A binder for this site has to cover exposed nonpolar side chains while accommodating the lysines, arginine, glutamates and backbone polar groups that lie among them. Burying the nonpolar surface is generally favorable, but stripping water from a polar group carries a cost unless it finds a new partner. The target is a DUF2513 domain-containing protein from Anaerobiospirillum thomasii, and the binder is a helical minibinder of 81 residues. All structures and effects on binding described here are computed, not measured, and reflect how a structure prediction model rates the interface.

Target sequence: MKRDWILIKEMLLALEEDRFSEYLNTIELPNSVAMNCKTKEALERAKYIQAKNIREHIDLLKESHIIVDVKTDTENINFGLRLTMEGHDLLDSIRDKAIWNKVVSMAQEAGVALSWEVIKAAIPKAIQSIL

Starting binder sequence: SKEIEEMKEDLLKKIVMILVIMPDKLSPEVKSLLEEVSELVEKTEDMEILEKINEIKNKIFSGSGSNKEIAELLKEVLKAA

The starting design makes most of its contacts through helix 1, which lies along the target helix bearing Lys47, Tyr48, Ala51, Ile54 and Arg55. The loop that follows reaches target Phe79, and binder helix 3 meets target Leu24 and Asn25. Each trial mutates the best design so far and is compared with it. Mutations always refer to the binder.

The first trial is K14E. Binder Lys14, in helix 1, rests against target Asn25 and hydrogen-bonds to its backbone. The mutation is expected to reduce affinity sharply, and the model cannot place the variant on the target with confidence. A plausible reason is that glutamate cannot donate a hydrogen bond to a backbone carbonyl, and it also brings negative charge to a stretch of the target that already carries Glu22 and Glu28.

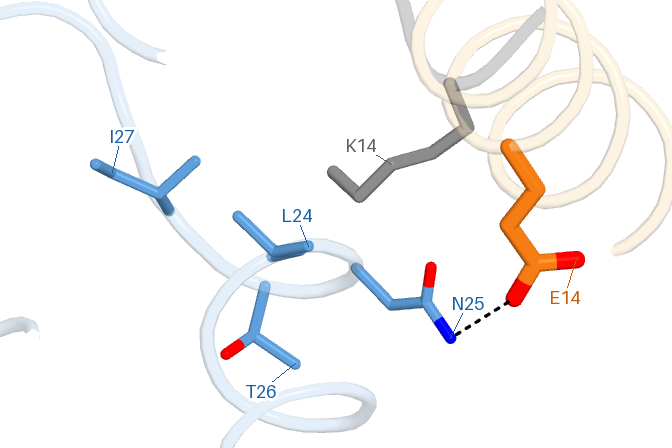
K14E is shown beside target Leu24, Asn25, Thr26 and Ile27, with the old side chain in gray, the new one in orange and target residues in blue. The close-ups each come from a single predicted structure, whose polar contacts are dashed; the description keeps to bonds found in a majority of the models.

The second trial, K14N, replaces the same lysine and its contact with target Asn25 by a neutral amide. Predicted affinity is essentially unchanged, and the starting design is retained. Asn14 hydrogen-bonds to Asn25, while binder Lys13 loses its contacts with target Glu28 and Gln50. Together, the two substitutions suggest that position 14 can do without a positive charge, provided it remains a donor and is not acidic.

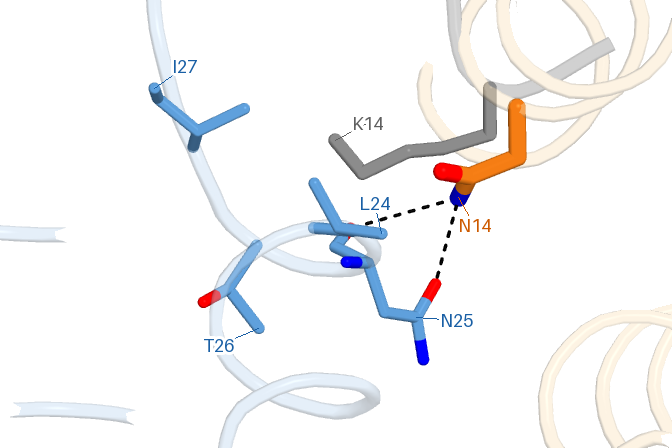
K14N is shown with the target segment from Leu24 to Ile27.

The third trial combines K25Y+F61R. Binder Lys25, in the loop after helix 1, lies against target Phe79 and hydrogen-bonds to its backbone, while Phe61 in helix 3 covers target Leu24 and Asn25. A large reduction in affinity is expected, and no reliable binding mode emerges. Arginine is probably a poor substitute for an aromatic ring over a leucine, but the loss of the lysine could also be responsible.

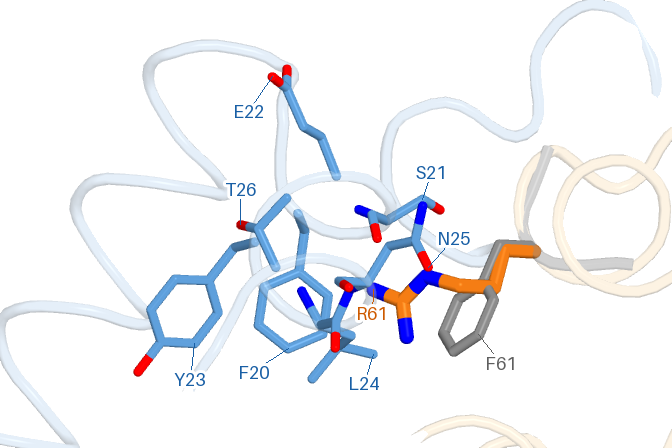
F61R is shown near target Ser21, Leu24 and Asn25, with the variant superimposed on the pose of the earlier design.

The fourth trial is V16L+G65A. Binder Val16, in helix 1, touches target Tyr48, and Gly65, in the loop after helix 3, has no consistent contact. The pair is expected to enhance affinity and becomes the best design so far. Leu16 reaches target Lys47 as well as Tyr48, whereas Ala65 still has no regular partner. Some contacts of binder Glu9, Lys13 and Lys25 disappear. The longer leucine may help by covering the hydrocarbon stem of Lys47, although alanine could also contribute by stiffening the loop.

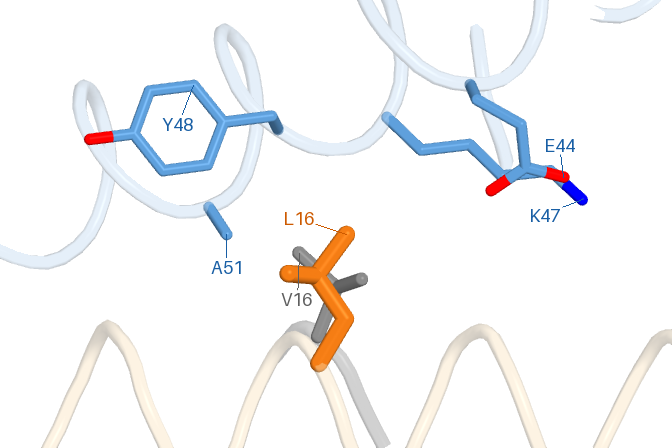
V16L is shown with target Glu44, Lys47, Tyr48 and Ala51.

The fifth trial, I21Y, changes the end of helix 1, where binder Ile21 sits against target Ile54 and Phe79. This is expected to reduce affinity severely, and the arrangement of the complex becomes uncertain. The space between these nonpolar residues probably cannot accommodate a large, rigid ring with a polar hydroxyl.

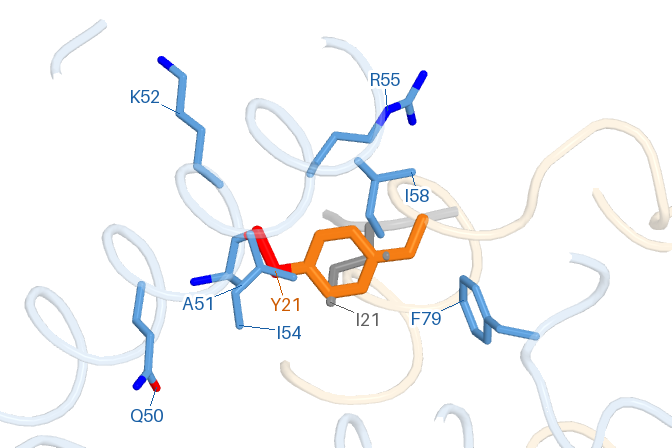
I21Y is shown among target Ala51, Ile54, Arg55, Ile58 and Phe79.

The sixth trial is V20A. Binder Val20, in helix 1, contacts target Tyr48 and Ala51 and shares a backbone hydrogen bond with Arg55. The mutation is expected to reduce affinity, so valine stays. The variant's position is too uncertain for its contacts to be read, but removing two methyl groups presumably leaves a gap against the target helix.

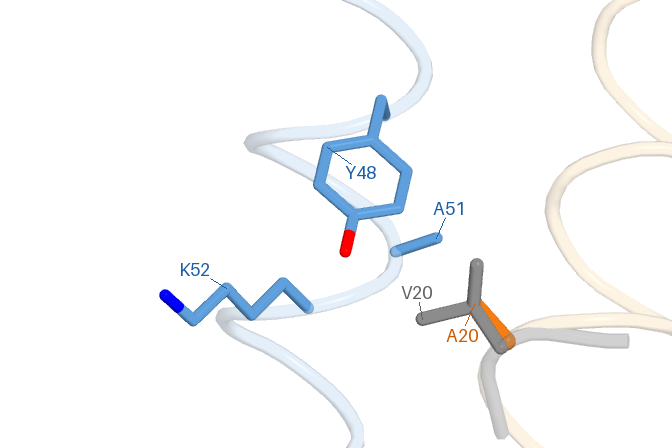
V20A is shown facing target Tyr48, Ala51 and Lys52.

The seventh trial, S66T, alters a serine in the loop between binder helices 3 and 4 that has no persistent contact with the target. A large enhancement of affinity is expected, and the mutation is carried forward. Thr66 rests against target Glu75, and binder Met22 gains a contact with Ile77. The backbone hydrogen bond with target Arg55 passes from binder Val20 to Ile21, Pro23 leaves Arg55, and Glu9 regains its backbone hydrogen bond with target Lys47. Threonine keeps the hydroxyl while adding a methyl branch, which may settle this loop against the target loop. The direct contact alone seems too modest to explain so large an effect.

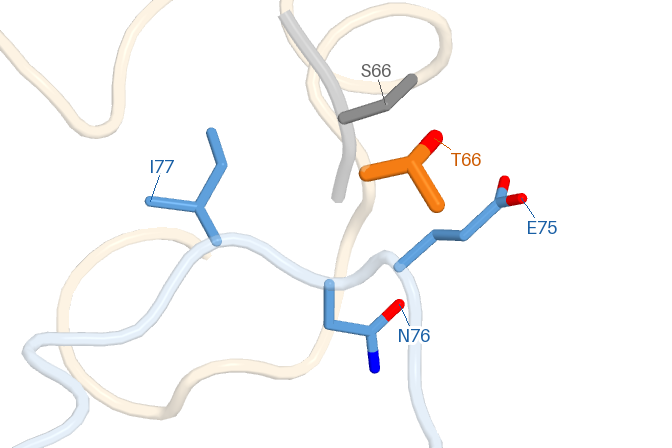
S66T is shown next to target Glu75, Asn76 and Ile77.

The eighth trial is L16Y, at the binder leucine that spans target Lys47 and Tyr48. Affinity is expected to fall steeply, and the model finds no dependable placement for the binder. Although aromatic rings often pair well with lysine and tyrosine, this position appears to have room for valine or leucine but not for a tyrosine.

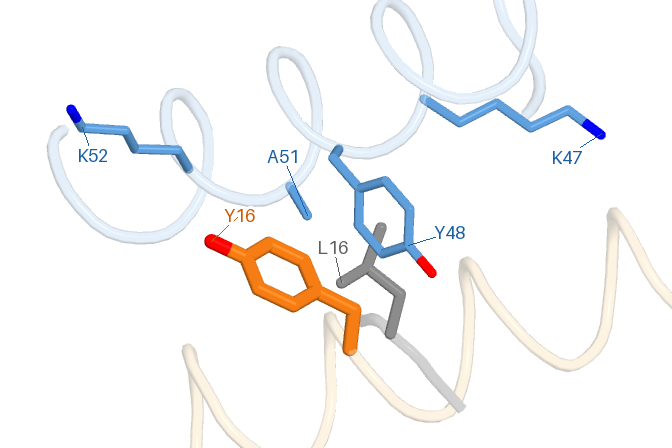
L16Y is shown with target Lys47, Tyr48, Ala51 and Lys52.

The ninth trial, D10H, replaces an aspartate in helix 1 that makes no regular contact with the target. No appreciable change in affinity is expected, and the mutation is not kept. His10 only grazes target Glu28. Binder Lys14 gains hydrogen bonds to the backbone of target Leu24 and Ile27, and Lys13 meets Glu28, but Met17 and Met22 lose contact with target Ile27 and Ile77, respectively. Position 10 seems too peripheral to matter much.

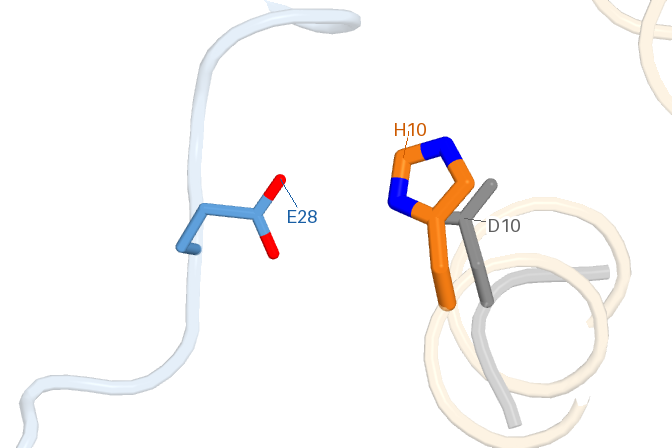
D10H is shown near target Glu28.

The tenth trial is K13E. Binder Lys13, in helix 1, lies along target Lys47 and hydrogen-bonds to Gln50 and to the backbone of Ile27. The charge reversal is expected to leave affinity about where it was, and the best design so far stands. Glu13 keeps the contact with Lys47 and forms a salt bridge with it, while binder Lys14 picks up hydrogen bonds to the backbone of target Leu24 and Ile27. One set of polar interactions appears to be exchanged for another of similar value.

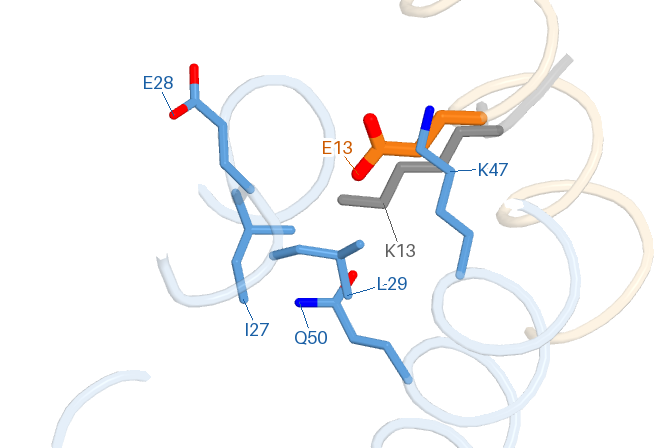
K13E is shown with target Ile27, Glu28, Lys47 and Gln50.

The eleventh trial, M22S+T66D, involves two binder loops. Met22 lies across target Ile77, Asn78 and Phe79, and Thr66 touches Glu75. The combination is expected to reduce affinity greatly. Ser22 makes only a glancing contact with target Arg55, and Asp66 has no stable partner. Binder Leu26 also loses target Ile77, and Asn58 loses its hydrogen bond to Asn25, although Met17 gains Ala51 and Ile54. Serine probably leaves nonpolar surface uncovered, and aspartate may be repelled by Glu75, but their effects cannot be separated.

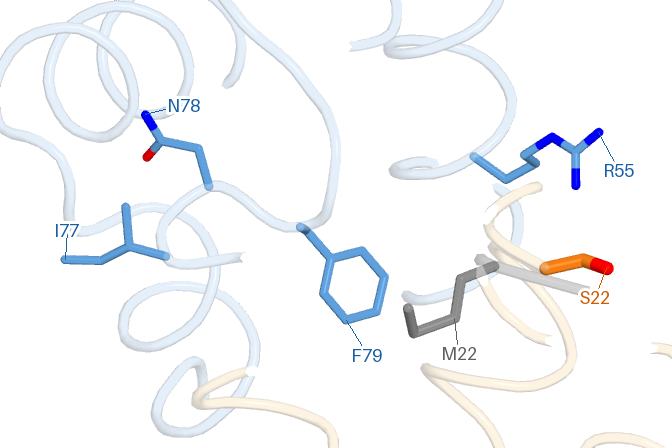
M22S is shown with target Arg55, Ile77, Asn78 and Phe79.

The twelfth trial is S64L+T66I, both in the loop before helix 4. Binder Ser64 brushes target Asn76, and Thr66 contacts Glu75. Here the expectation is reduced affinity, and neither mutation is adopted. Leu64 takes over the contact with Glu75, and Ile66 meets target Thr74. Binder Lys25 gains a salt bridge with target Asp69, but Ile21 loses Phe79 and Met22 loses Ile77. The larger hydrophobic side chains may shift the loop along a polar stretch of the target at the expense of better packing nearby.

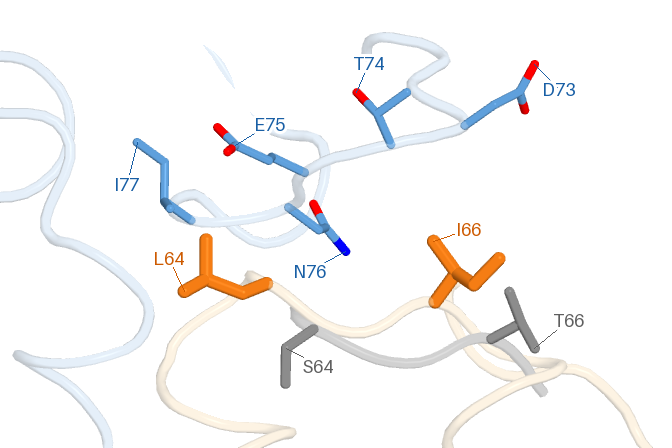
S64L+T66I is shown along the target segment from Asp73 to Ile77.

The thirteenth trial, K13L, removes the binder lysine that lies along target Lys47 and hydrogen-bonds to Gln50 and the Ile27 backbone. The mutation is expected to enhance affinity and joins the best design so far. Leu13 nestles among target Glu28, Lys47 and Gln50. Binder Lys14 now bonds to the Ile27 backbone, Leu12 reaches Lys47 and Met17 contacts Ala51, although Phe61 loses target Phe79 and the backbone hydrogen bonds of Glu9 and Ile21 lapse. Since lysine and glutamate perform alike here, the opportunity seems to lie in the hydrocarbon portions of the surrounding polar residues, which leucine can cover without burying a charge of its own.

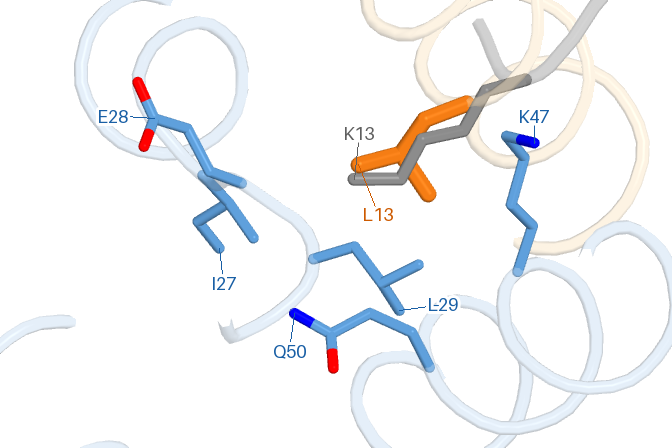
K13L is shown among target Ile27, Glu28, Lys47 and Gln50.

The fourteenth trial is I21V. Binder Ile21 at this stage contacts target Ile54, Arg55 and Phe79. Expected affinity stays much the same, and isoleucine is retained. Val21 gives up Arg55 but keeps Ile54 and Phe79, which suggests that these nonpolar contacts are the more important ones. Elsewhere, binder Glu9 comes close to the like charge of target Glu44.

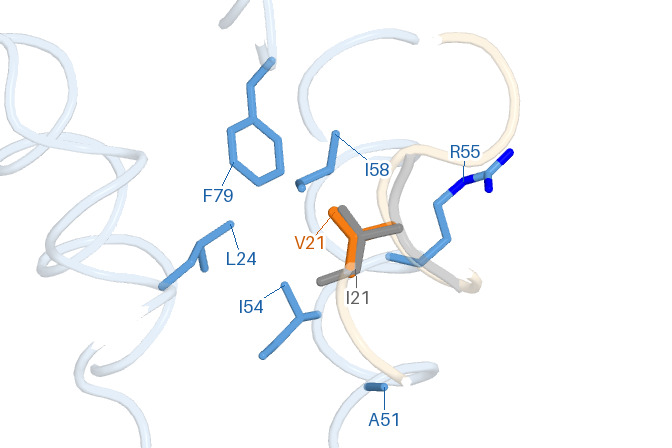
I21V is shown with target Leu24, Ile54, Arg55 and Phe79.

The fifteenth trial combines L16V+N67Y. Binder Leu16 covers target Lys47 and Tyr48, and Asn67, in helix 4, rests on target Ile77. A pronounced reduction in affinity is expected. Val16 touches only Tyr48, and Tyr67 finds no lasting contact. Despite a few gains elsewhere, binder Met17 loses target Ile54, and Met22 loses Ile77 and Asn78. The result is consistent with a preference for leucine at position 16, but the tyrosine may equally disturb the packing around Ile77.

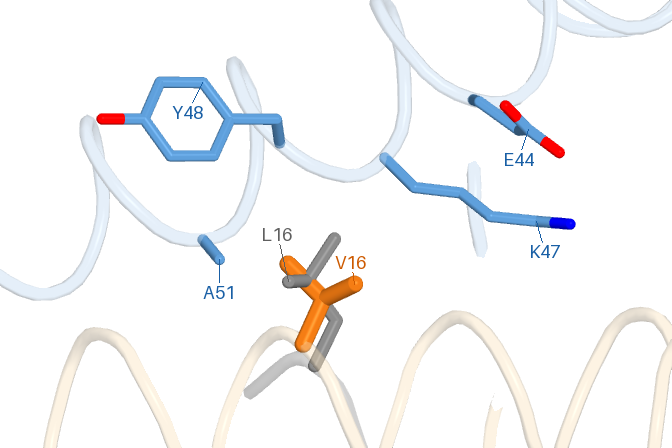
L16V is shown with target Glu44, Lys47, Tyr48 and Ala51.

The sixteenth trial, K57Q, changes a lysine in binder helix 3 that hydrogen-bonds to target Asn25. The substitution is expected to reduce affinity and is set aside. Gln57 makes only marginal contact with Asn25, and the hydrogen bond is gone. Glutamine can also donate hydrogen bonds, so the reach or charge of lysine is probably what matters.

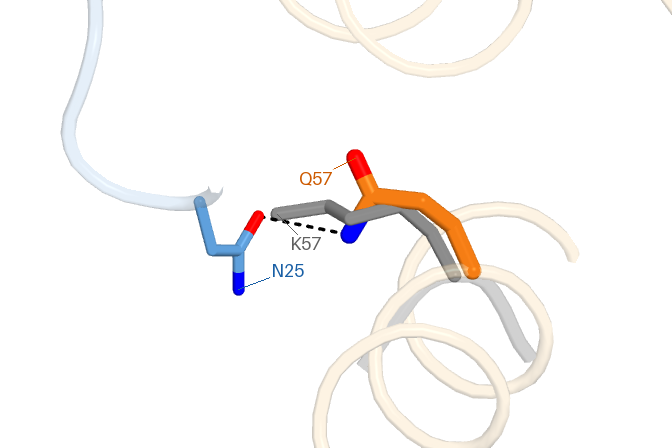
K57Q is shown near target Asn25.

The seventeenth trial is I21M+S64L. Binder Ile21 touches target Ile54, Arg55 and Phe79, while Ser64 skims Asn76. The pair is expected to have little net effect on affinity and is not carried forward. Met21 keeps the isoleucine's contacts and adds target Leu24, but binder Met17 loses Ile54, and Leu64 remains at the fringe of Asn76. Flexible methionine apparently fits where tyrosine does not. The tolerance of S64L here also points toward T66I as the liability in the twelfth trial, though neither is tested alone.

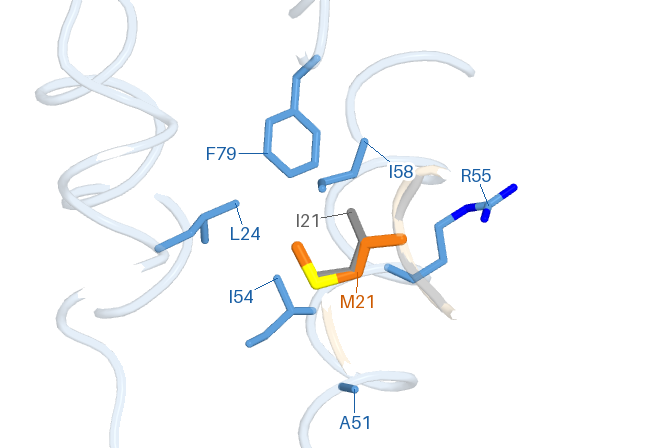
I21M is shown among target Leu24, Ile54, Arg55 and Phe79.

The best design overall comes from the thirteenth trial and carries K13L+V16L+G65A+S66T. Its interface is modelled with confidence, and its affinity is expected to be greatly enhanced over that of the starting design.

Final binder sequence: SKEIEEMKEDLLLKILMILVIMPDKLSPEVKSLLEEVSELVEKTEDMEILEKINEIKNKIFSGSATNKEIAELLKEVLKAA

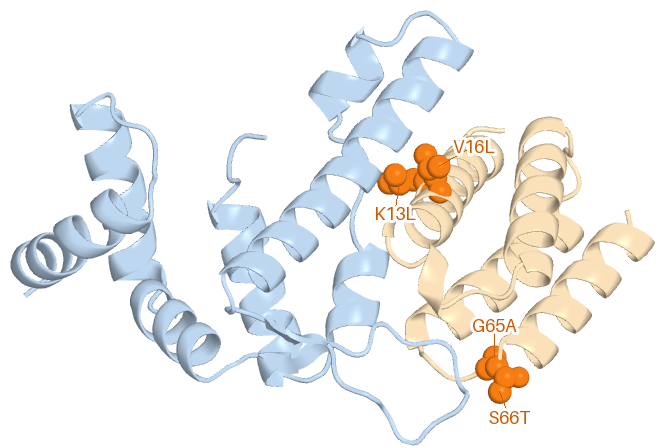
The final complex is shown with the target in pale blue, the binder in pale orange and the side chains that differ from the start as orange spheres.

For this target, the predictions favor a binder whose first helix presents medium-sized nonpolar side chains. Leu13 and Leu16 flank target Lys47, Met17 covers Leu24, Ala51 and Ile54, and Val20 fits against Tyr48 and Ala51. Position 21 meets target Ile54 and Phe79 and accepts isoleucine, valine or, apparently, methionine. Around target Asn25, the predictions favor hydrogen-bond donors, with lysine or asparagine at binder position 14 and lysine at 57, supported by Asn58 and the ring of Phe61. Against the target loop from Glu75 to Phe79, threonine is the preferred residue tested at binder position 66. Met22 and Asn67 also line this loop, although they, like Phe61, are changed only alongside other mutations.

The predictions disfavor tyrosine at binder positions 16 and 21, alanine at 20, glutamate at 14 and glutamine at 57. On the weaker evidence of paired mutations, they also argue against arginine at 61, tyrosine at 25 or 67, serine at 22, and aspartate or isoleucine at 66.